The target was the TadE-like protein of Actinophytocola oryzae.

Target sequence: MLVLGLSLSALSAAIAQVHCIDAAREAARLTAQGDPDRGIAAATEIAPKNAEININMTGEHIEVEVHATPPNTLLPGLHLHAKAVAIREPNGPSG

Starting antibody Fv, with heavy (HC) and light (LC) chains each numbered sequentially: VH: EVQLQQSGTVLARPGTSVKMSCKASGYTFTKYILHWVKQRPGQGLEWIGSILPKKDKVNYKQKFKGKAKLTAVTSASTAYMEVNSLTNEDSAVYYCTRAGLRSSFEYWGQGTLVTVSA VL: DIQMTQTTSSLSASLGDRVTIGCRASQDIGNALNWYQQKPDGAVRLLIYYTDSLASGVPSRFSGSGSGTHFSLTISNLEQEDIGTYFCHQYNNMIRTFGSGTKLEIK

Folding the sequences together gives this model.
């Protein structure tokens, strides 16, 4: 009973971590194309429901951080974190 | 074409609340963030906050937390803002706006004038 | 919060003039800056995004420049329809802020 519950919690946390990584990467990609609002929207669809998504831009560098807690965890204090970086794409006529 | 149609002028008494609307058309309402902007008479523009309609995910400028409440009804493609505990400082034109390409505020509603007077 | 400063609150110029409106950020915002025009009737439109990219339908006499903390909007060959108030706006993080605006009048 307890071993099965703990194993399912660990699997759920691992799946949530993958979603955090994918969310961070997608937000970074869209922000690099010059659309951080679309980046936030897309990342929110991918990330766990409780995820906090932060985009910060410094010059041409983009940094996205995603923070979440795993759902229904038997592992208190476990925090999920993903970070993605990108460089802003040029905005020109040739696209 | 993208259009944001806002509700009409409101005359309100101090201490009451007002709920204004922003009806969106010409795009997929749930896929884009809507922003709200305040402008007091003779003053500049001030960002209030934003909402992602599909997830009801909201962000507020700190001074508007607890003062403004952003909601959305996806079936009606309509966003709402409620401003509570009205004072004279809340007399303003309120705009809704949606980002275009590159998160610029390319699409603006016509504004809702709120006048608070005793 | 990132403060945006437009030190010139109003500006008066003649038709055909070149006008420059400045905007300063309280910290480095890279090129994450837009310019808006608000007409006297209250209508707001986007002029420039990403510091120097012209929005759709905006005349080429409008141009933007700058980076980091100092930015400017230039209107060449001023026309009557350019009357209005011009705002800079930063989007370097999730909290948006605007400059206080520069009102442009035609003599």

All structures and effects on binding were computed predictions, and none was measured.

## Mutant 1: HC R102K + LC Y50N

HC R102K + LC Y50N, placed in the starting design (the initial reference), left predicted binding about where it was. In CDR-H3, HC R102 had contacted target G34 and hydrogen-bonded to N91; lysine kept G34 and bonded instead to the Q33 backbone. In CDR-L2, the shorter asparagine lost the contacts of LC Y50 with target R88 and N91, which thus appeared dispensable in this pose.

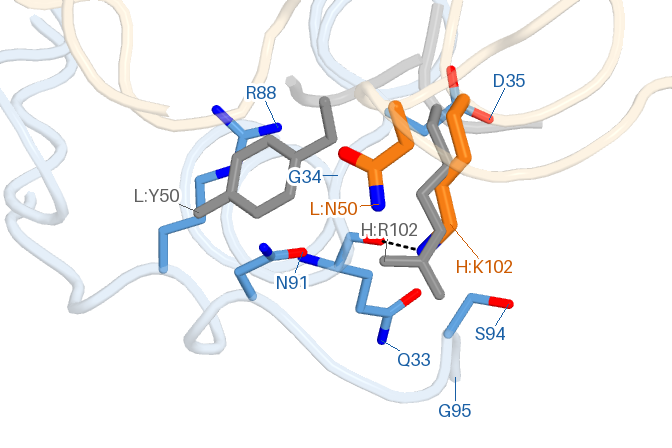
HC R102K + LC Y50N near target Q33, G34, R88 and N91, with old side chains gray, new ones orange and target residues blue. In every panel, a dashed line is a polar contact in that particular model; the discussion ignores those that don't recur across predictions.

## Mutant 2: HC S103K + LC N92W

Set against the reference, HC S103K + LC N92W was predicted to bind far worse. The mutant could not be placed reliably, so its contacts were unknown. HC S103 had hydrogen-bonded to target D35 and the D37 backbone, while LC N92, in CDR-L3, had bonded to the M57 backbone. Either larger side chain may have disrupted these close contacts, despite lysine's attraction to aspartates.

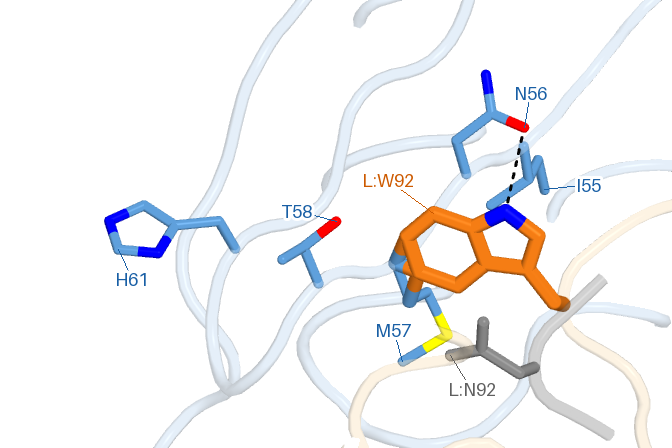
LC N92W beside target I55, N56, M57 and T58.

## Mutant 3: HC L52R + HC K57R

Predicted affinity declined with HC L52R + HC K57R. In the reference, these CDR-H2 residues both lay against target T44, with HC L52 also touching A41 and HC K57 bonding to the A51 backbone. No dependable pose emerged for the mutant. A long, charged arginine may have been poorly suited to the small helical residues that leucine had covered.

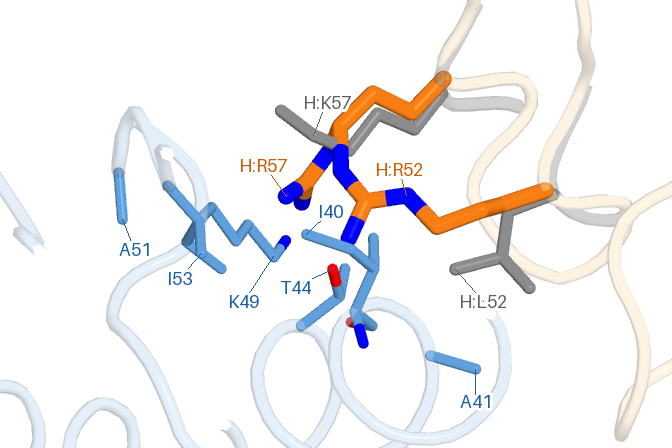
HC L52R + HC K57R, laid onto the earlier pose, near target A41, T44 and A51.

## Mutant 4: LC Y49Q + LC Y91V

The LC Y49Q + LC Y91V mutant was modelled to bind about as tightly as the reference. Framework position LC 49 made no lasting contact with either side chain. LC Y91 had rested against target P36 and M57, whereas valine only grazed M57. LC M94 gained contacts with P36 and I55, perhaps offsetting both this loss and that of a backbone bond between LC N92 and target M57.

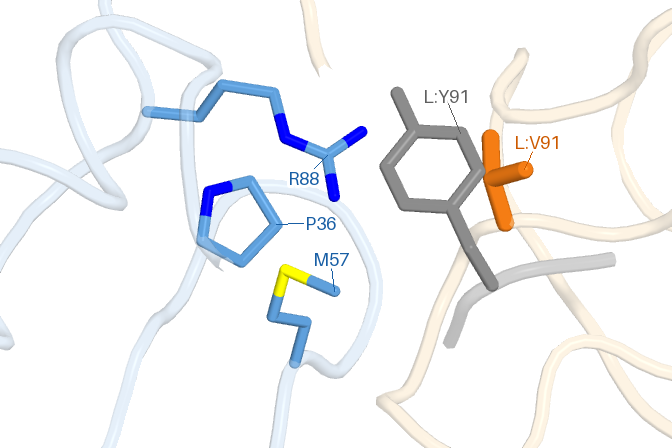
LC Y91V near target P36, M57 and R88.

## Mutant 5: HC L52V + LC Y50L

Introducing HC L52V + LC Y50L scarcely shifted predicted binding. Valine at HC 52 retained target T44 but no longer reached A41, suggesting that a smaller hydrophobic residue sufficed. Leucine at LC 50, like asparagine earlier, gave up the tyrosine's contacts with target R88 and N91. LC M94 again picked up target I55.

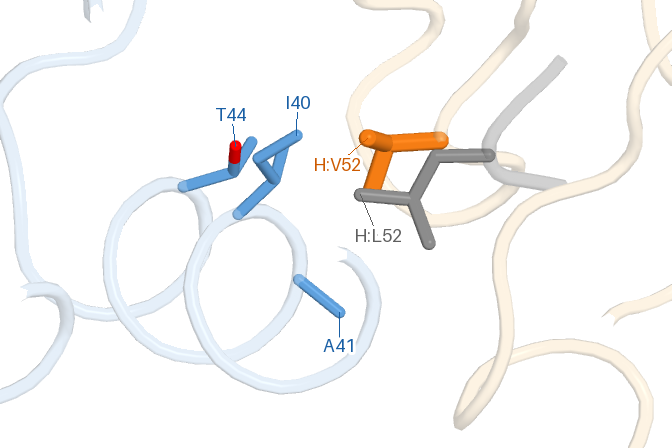
HC L52V beside target I40, A41 and T44.

## Mutant 6: HC I33H + HC R102T

Compared with the reference, HC I33H + HC R102T was inferior in predicted binding. HC I33, in CDR-H1, had lain against target D37 and I40, and HC R102 had reached G34 and N91. The mutant's pose was too uncertain to interpret. Histidine may have fitted poorly where an aliphatic group had been, or threonine may have lacked the reach shared by arginine and lysine.

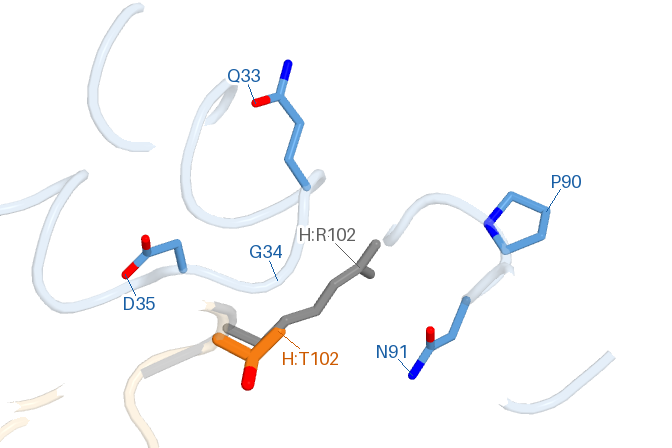
HC R102T near target Q33, G34, D35 and N91.

## Mutant 7: HC I33V + LC Y49W

Predicted affinity showed little departure from the reference with HC I33V + LC Y49W. Valine, one carbon smaller than isoleucine, kept target D37 and released I40, while tryptophan at LC 49 still formed no stable contact. The contact of HC K55 with target E45 and a backbone bond from LC N92 to M57 also disappeared at no evident cost. The starting design remained the reference.

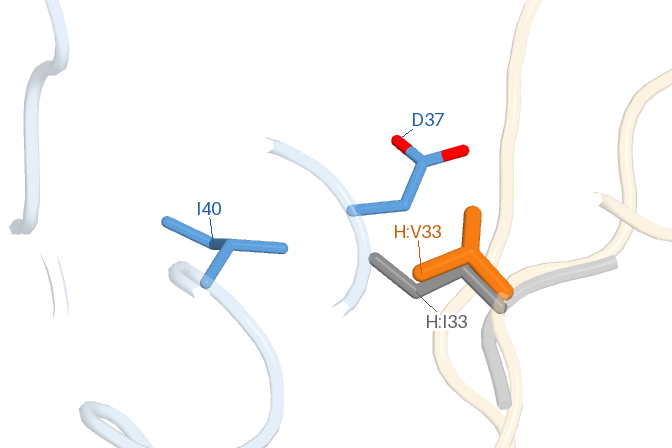
HC I33V beside target D37 and I40.

## Mutant 8: HC K54L + LC G30Y

The HC K54L + LC G30Y mutant was predicted to bind far more tightly, and it became the reference. In CDR-L1, glycine had only brushed target G59; tyrosine lay against G59, E60 and R88 and hydrogen-bonded to the backbones of the first two. In CDR-H2, leucine kept contact with target E45 but forfeited the lysine's salt bridge.

The pose shifted, and HC K55 left target E45 to touch K49 and bond to the T44 and A47 backbones. An aromatic ring with a polar tip plausibly suited the target's loops, although the two replacements could not be credited separately.

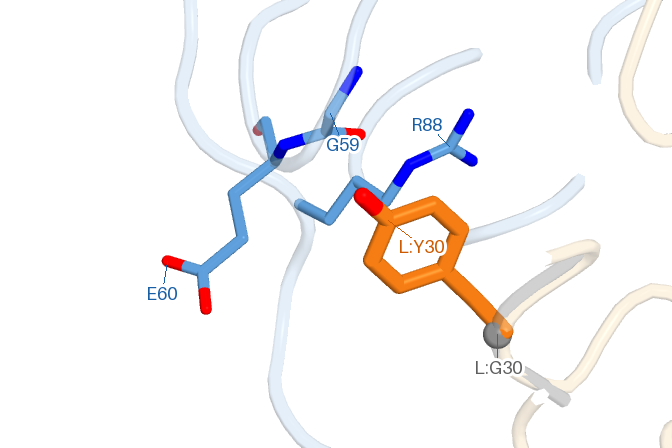
LC G30Y near target G59, E60 and R88, with the old binder laid onto the new pose.

## Mutant 9: HC H35I + HC L54T

HC H35I + HC L54T, placed in the new reference, shifted predicted binding sharply downward. No trustworthy pose was obtained. Isoleucine could not reproduce the hydrogen bond from HC H35 to target D37, and threonine offered less nonpolar surface than leucine to E45. Leaving the aspartate short of a partner was a plausible but unconfirmed cause.

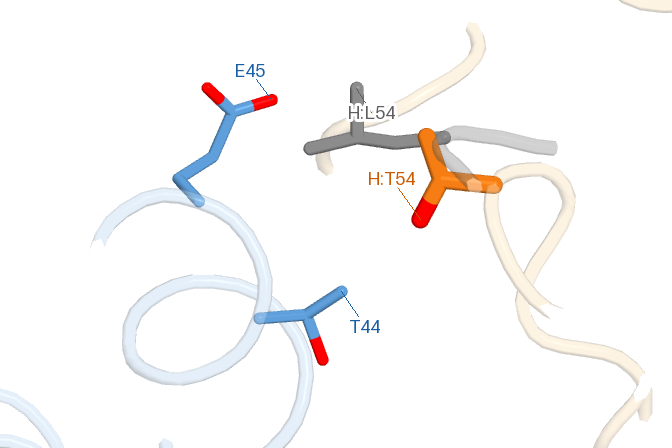
HC L54T beside target T44 and E45.

## Mutant 10: HC I33V + HC K55R

HC I33V + HC K55R proved superior in predicted binding, and both replacements were carried forward. Valine again kept target D37 and released I40, which HC L52 now contacted. Arginine at HC 55 stayed against target T44 and K49 without the lysine's hydrogen bonds, and LC Y30 lost its bond to G59. These contacts did not readily explain the gain. The neutral result of mutant 7 hinted that arginine mattered more, but that mutant had a different background.

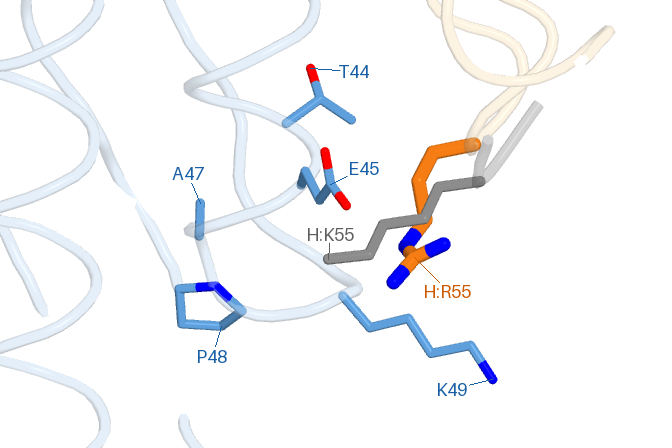
HC K55R near target T44, A47 and K49.

## Mutant 11: HC R102Y + LC N92Q

Predicted affinity fell below that of the updated reference with HC R102Y + LC N92Q. HC R102 had by now been bonding to the backbones of target Q33 and P93; tyrosine still touched P93 but exchanged those bonds for one from its own backbone to D35. Glutamine at LC 92 kept one of asparagine's bonds to target R88 and added one to the G59 backbone. A flexible, basic donor may have served better at HC 102.

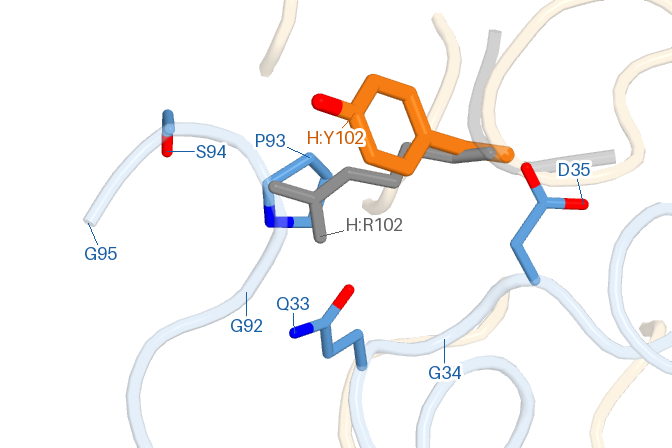
HC R102Y near target Q33, D35 and P93.

## Mutant 12: HC E106G + LC N93S

The HC E106G + LC N93S mutant was expected to bind about as well as the reference. HC 106 had no persistent target contact before or after, and both residues at LC 93 merely skimmed target M57. Both positions appeared peripheral, although neighbouring LC N92 lost the bond from its backbone to target R88.

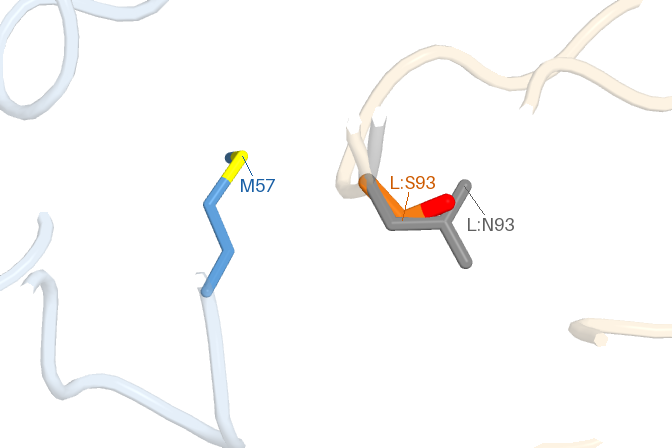
LC N93S beside target M57.

## Mutant 13: HC S103Y + LC A32D

Placing HC S103Y + LC A32D in the reference weakened predicted binding. Tyrosine bonded to the backbones of target T31 and G34 and spread across P36, M57 and R88, but surrendered serine's bonds to D35 and D37. Aspartate at LC 32, previously without lasting contact, formed a salt bridge with target R88, while LC Y30 lost E60 and R88. The new interactions apparently did not repay those displaced.

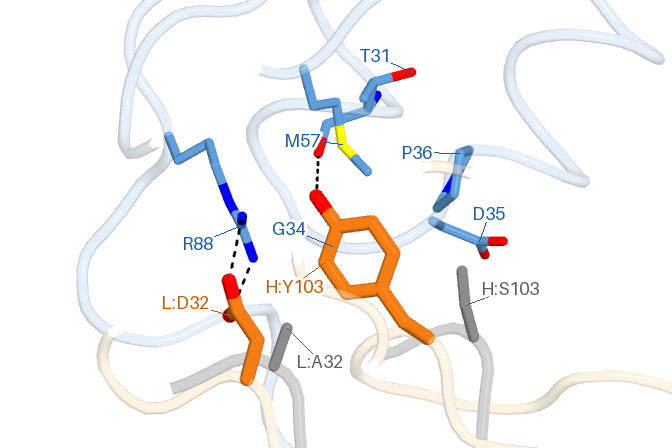
HC S103Y + LC A32D near target T31, G34, D35, P36 and R88, with the old binder laid onto the new pose.

## Mutant 14: HC G100L + LC N92Y

Against the reference, HC G100L + LC N92Y was markedly inferior in predicted binding. Leucine, like glycine, hardly reached target D35. Tyrosine at LC 92 exchanged the bonds to target R88 for contact with M57 and a bond to the G59 backbone. HC L52 lost target I40, although HC K31 gained a salt bridge with E45. Bulk at LC 92, as in mutant 2, or lost glycine flexibility in CDR-H3 could have been responsible.

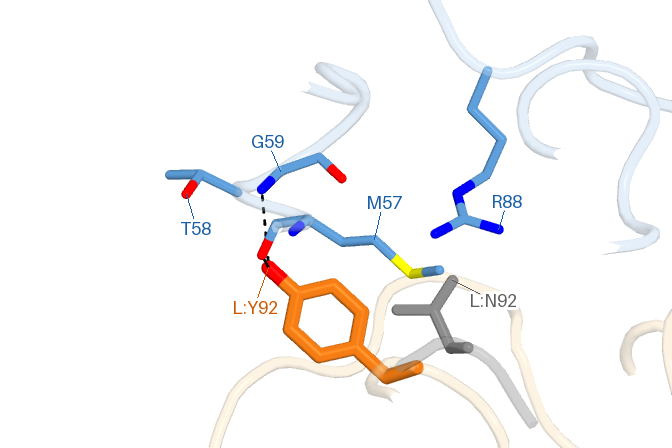
LC N92Y near target M57, G59 and R88.

## Mutant 15: HC V33R + LC Y30F

Predicted affinity declined steeply with HC V33R + LC Y30F. Arginine added contact with target I40 and a salt bridge to D37, while HC L52 lost I40. Phenylalanine retained the contacts with target G59, E60 and R88 but lost the hydrogen bond to the E60 backbone. The missing hydroxyl may have mattered, or arginine may have crowded an aspartate already engaged by HC H35 and LC R96.

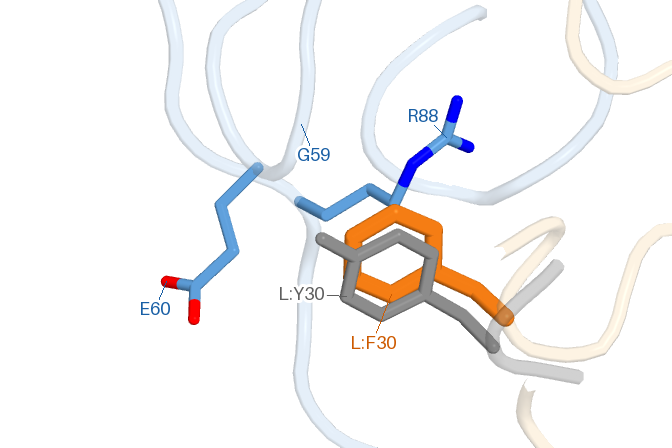
LC Y30F beside target G59, E60 and R88.

## Final design and target preferences

Mutant 10 was the best design overall, carrying HC I33V + HC K54L + HC K55R + LC G30Y. It was predicted to bind far better than the starting design, with a confidently modelled interface.

Final sequence: VH: EVQLQQSGTVLARPGTSVKMSCKASGYTFTKYVLHWVKQRPGQGLEWIGSILPLRDKVNYKQKFKGKAKLTAVTSASTAYMEVNSLTNEDSAVYYCTRAGLRSSFEYWGQGTLVTVSA VL: DIQMTQTTSSLSASLGDRVTIGCRASQDIYNALNWYQQKPDGAVRLLIYYTDSLASGVPSRFSGSGSGTHFSLTISNLEQEDIGTYFCHQYNNMIRTFGSGTKLEIK

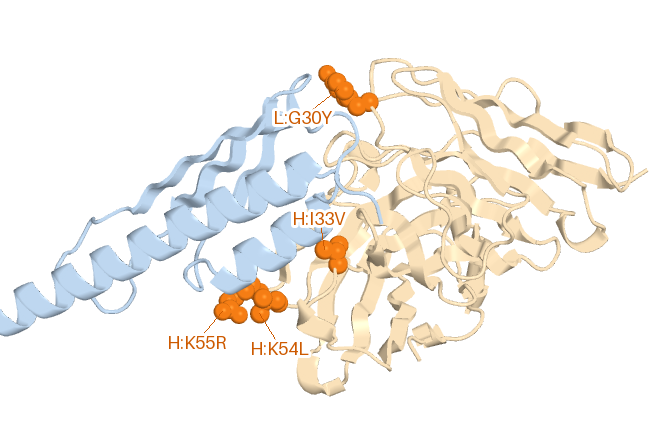
The final complex, with the target pale blue, the binder pale orange and side chains differing from the start as orange spheres.

Since replacements always came in pairs, preferences at single positions remained inferences. The predictions favored a polar network around target D35 and D37: histidine at HC 35, a small hydroxyl side chain at HC 103 and the salt bridge from LC R96, which was never varied. Along the target helix from D37 to E45, they favored aliphatic residues at HC 33, 52 and 54, flanked by HC R55 and HC K57. At the target's loops, they favored tyrosine at LC 30 against G59, E60 and R88, asparagine at LC 92 toward R88, and a long basic residue at HC 102 near Q33 and P93.

LC 49, LC 93 and HC 106 tolerated change, as did LC 50 and LC 91 in the starting pose. The predictions argued against large residues at HC 103 and LC 92, histidine or arginine at HC 33, and paired arginines at HC 52 and 57. Every mutant that gained a salt bridge had weaker predicted binding, so added charge pairs appeared a poor exchange for existing hydrogen bonds and close fit.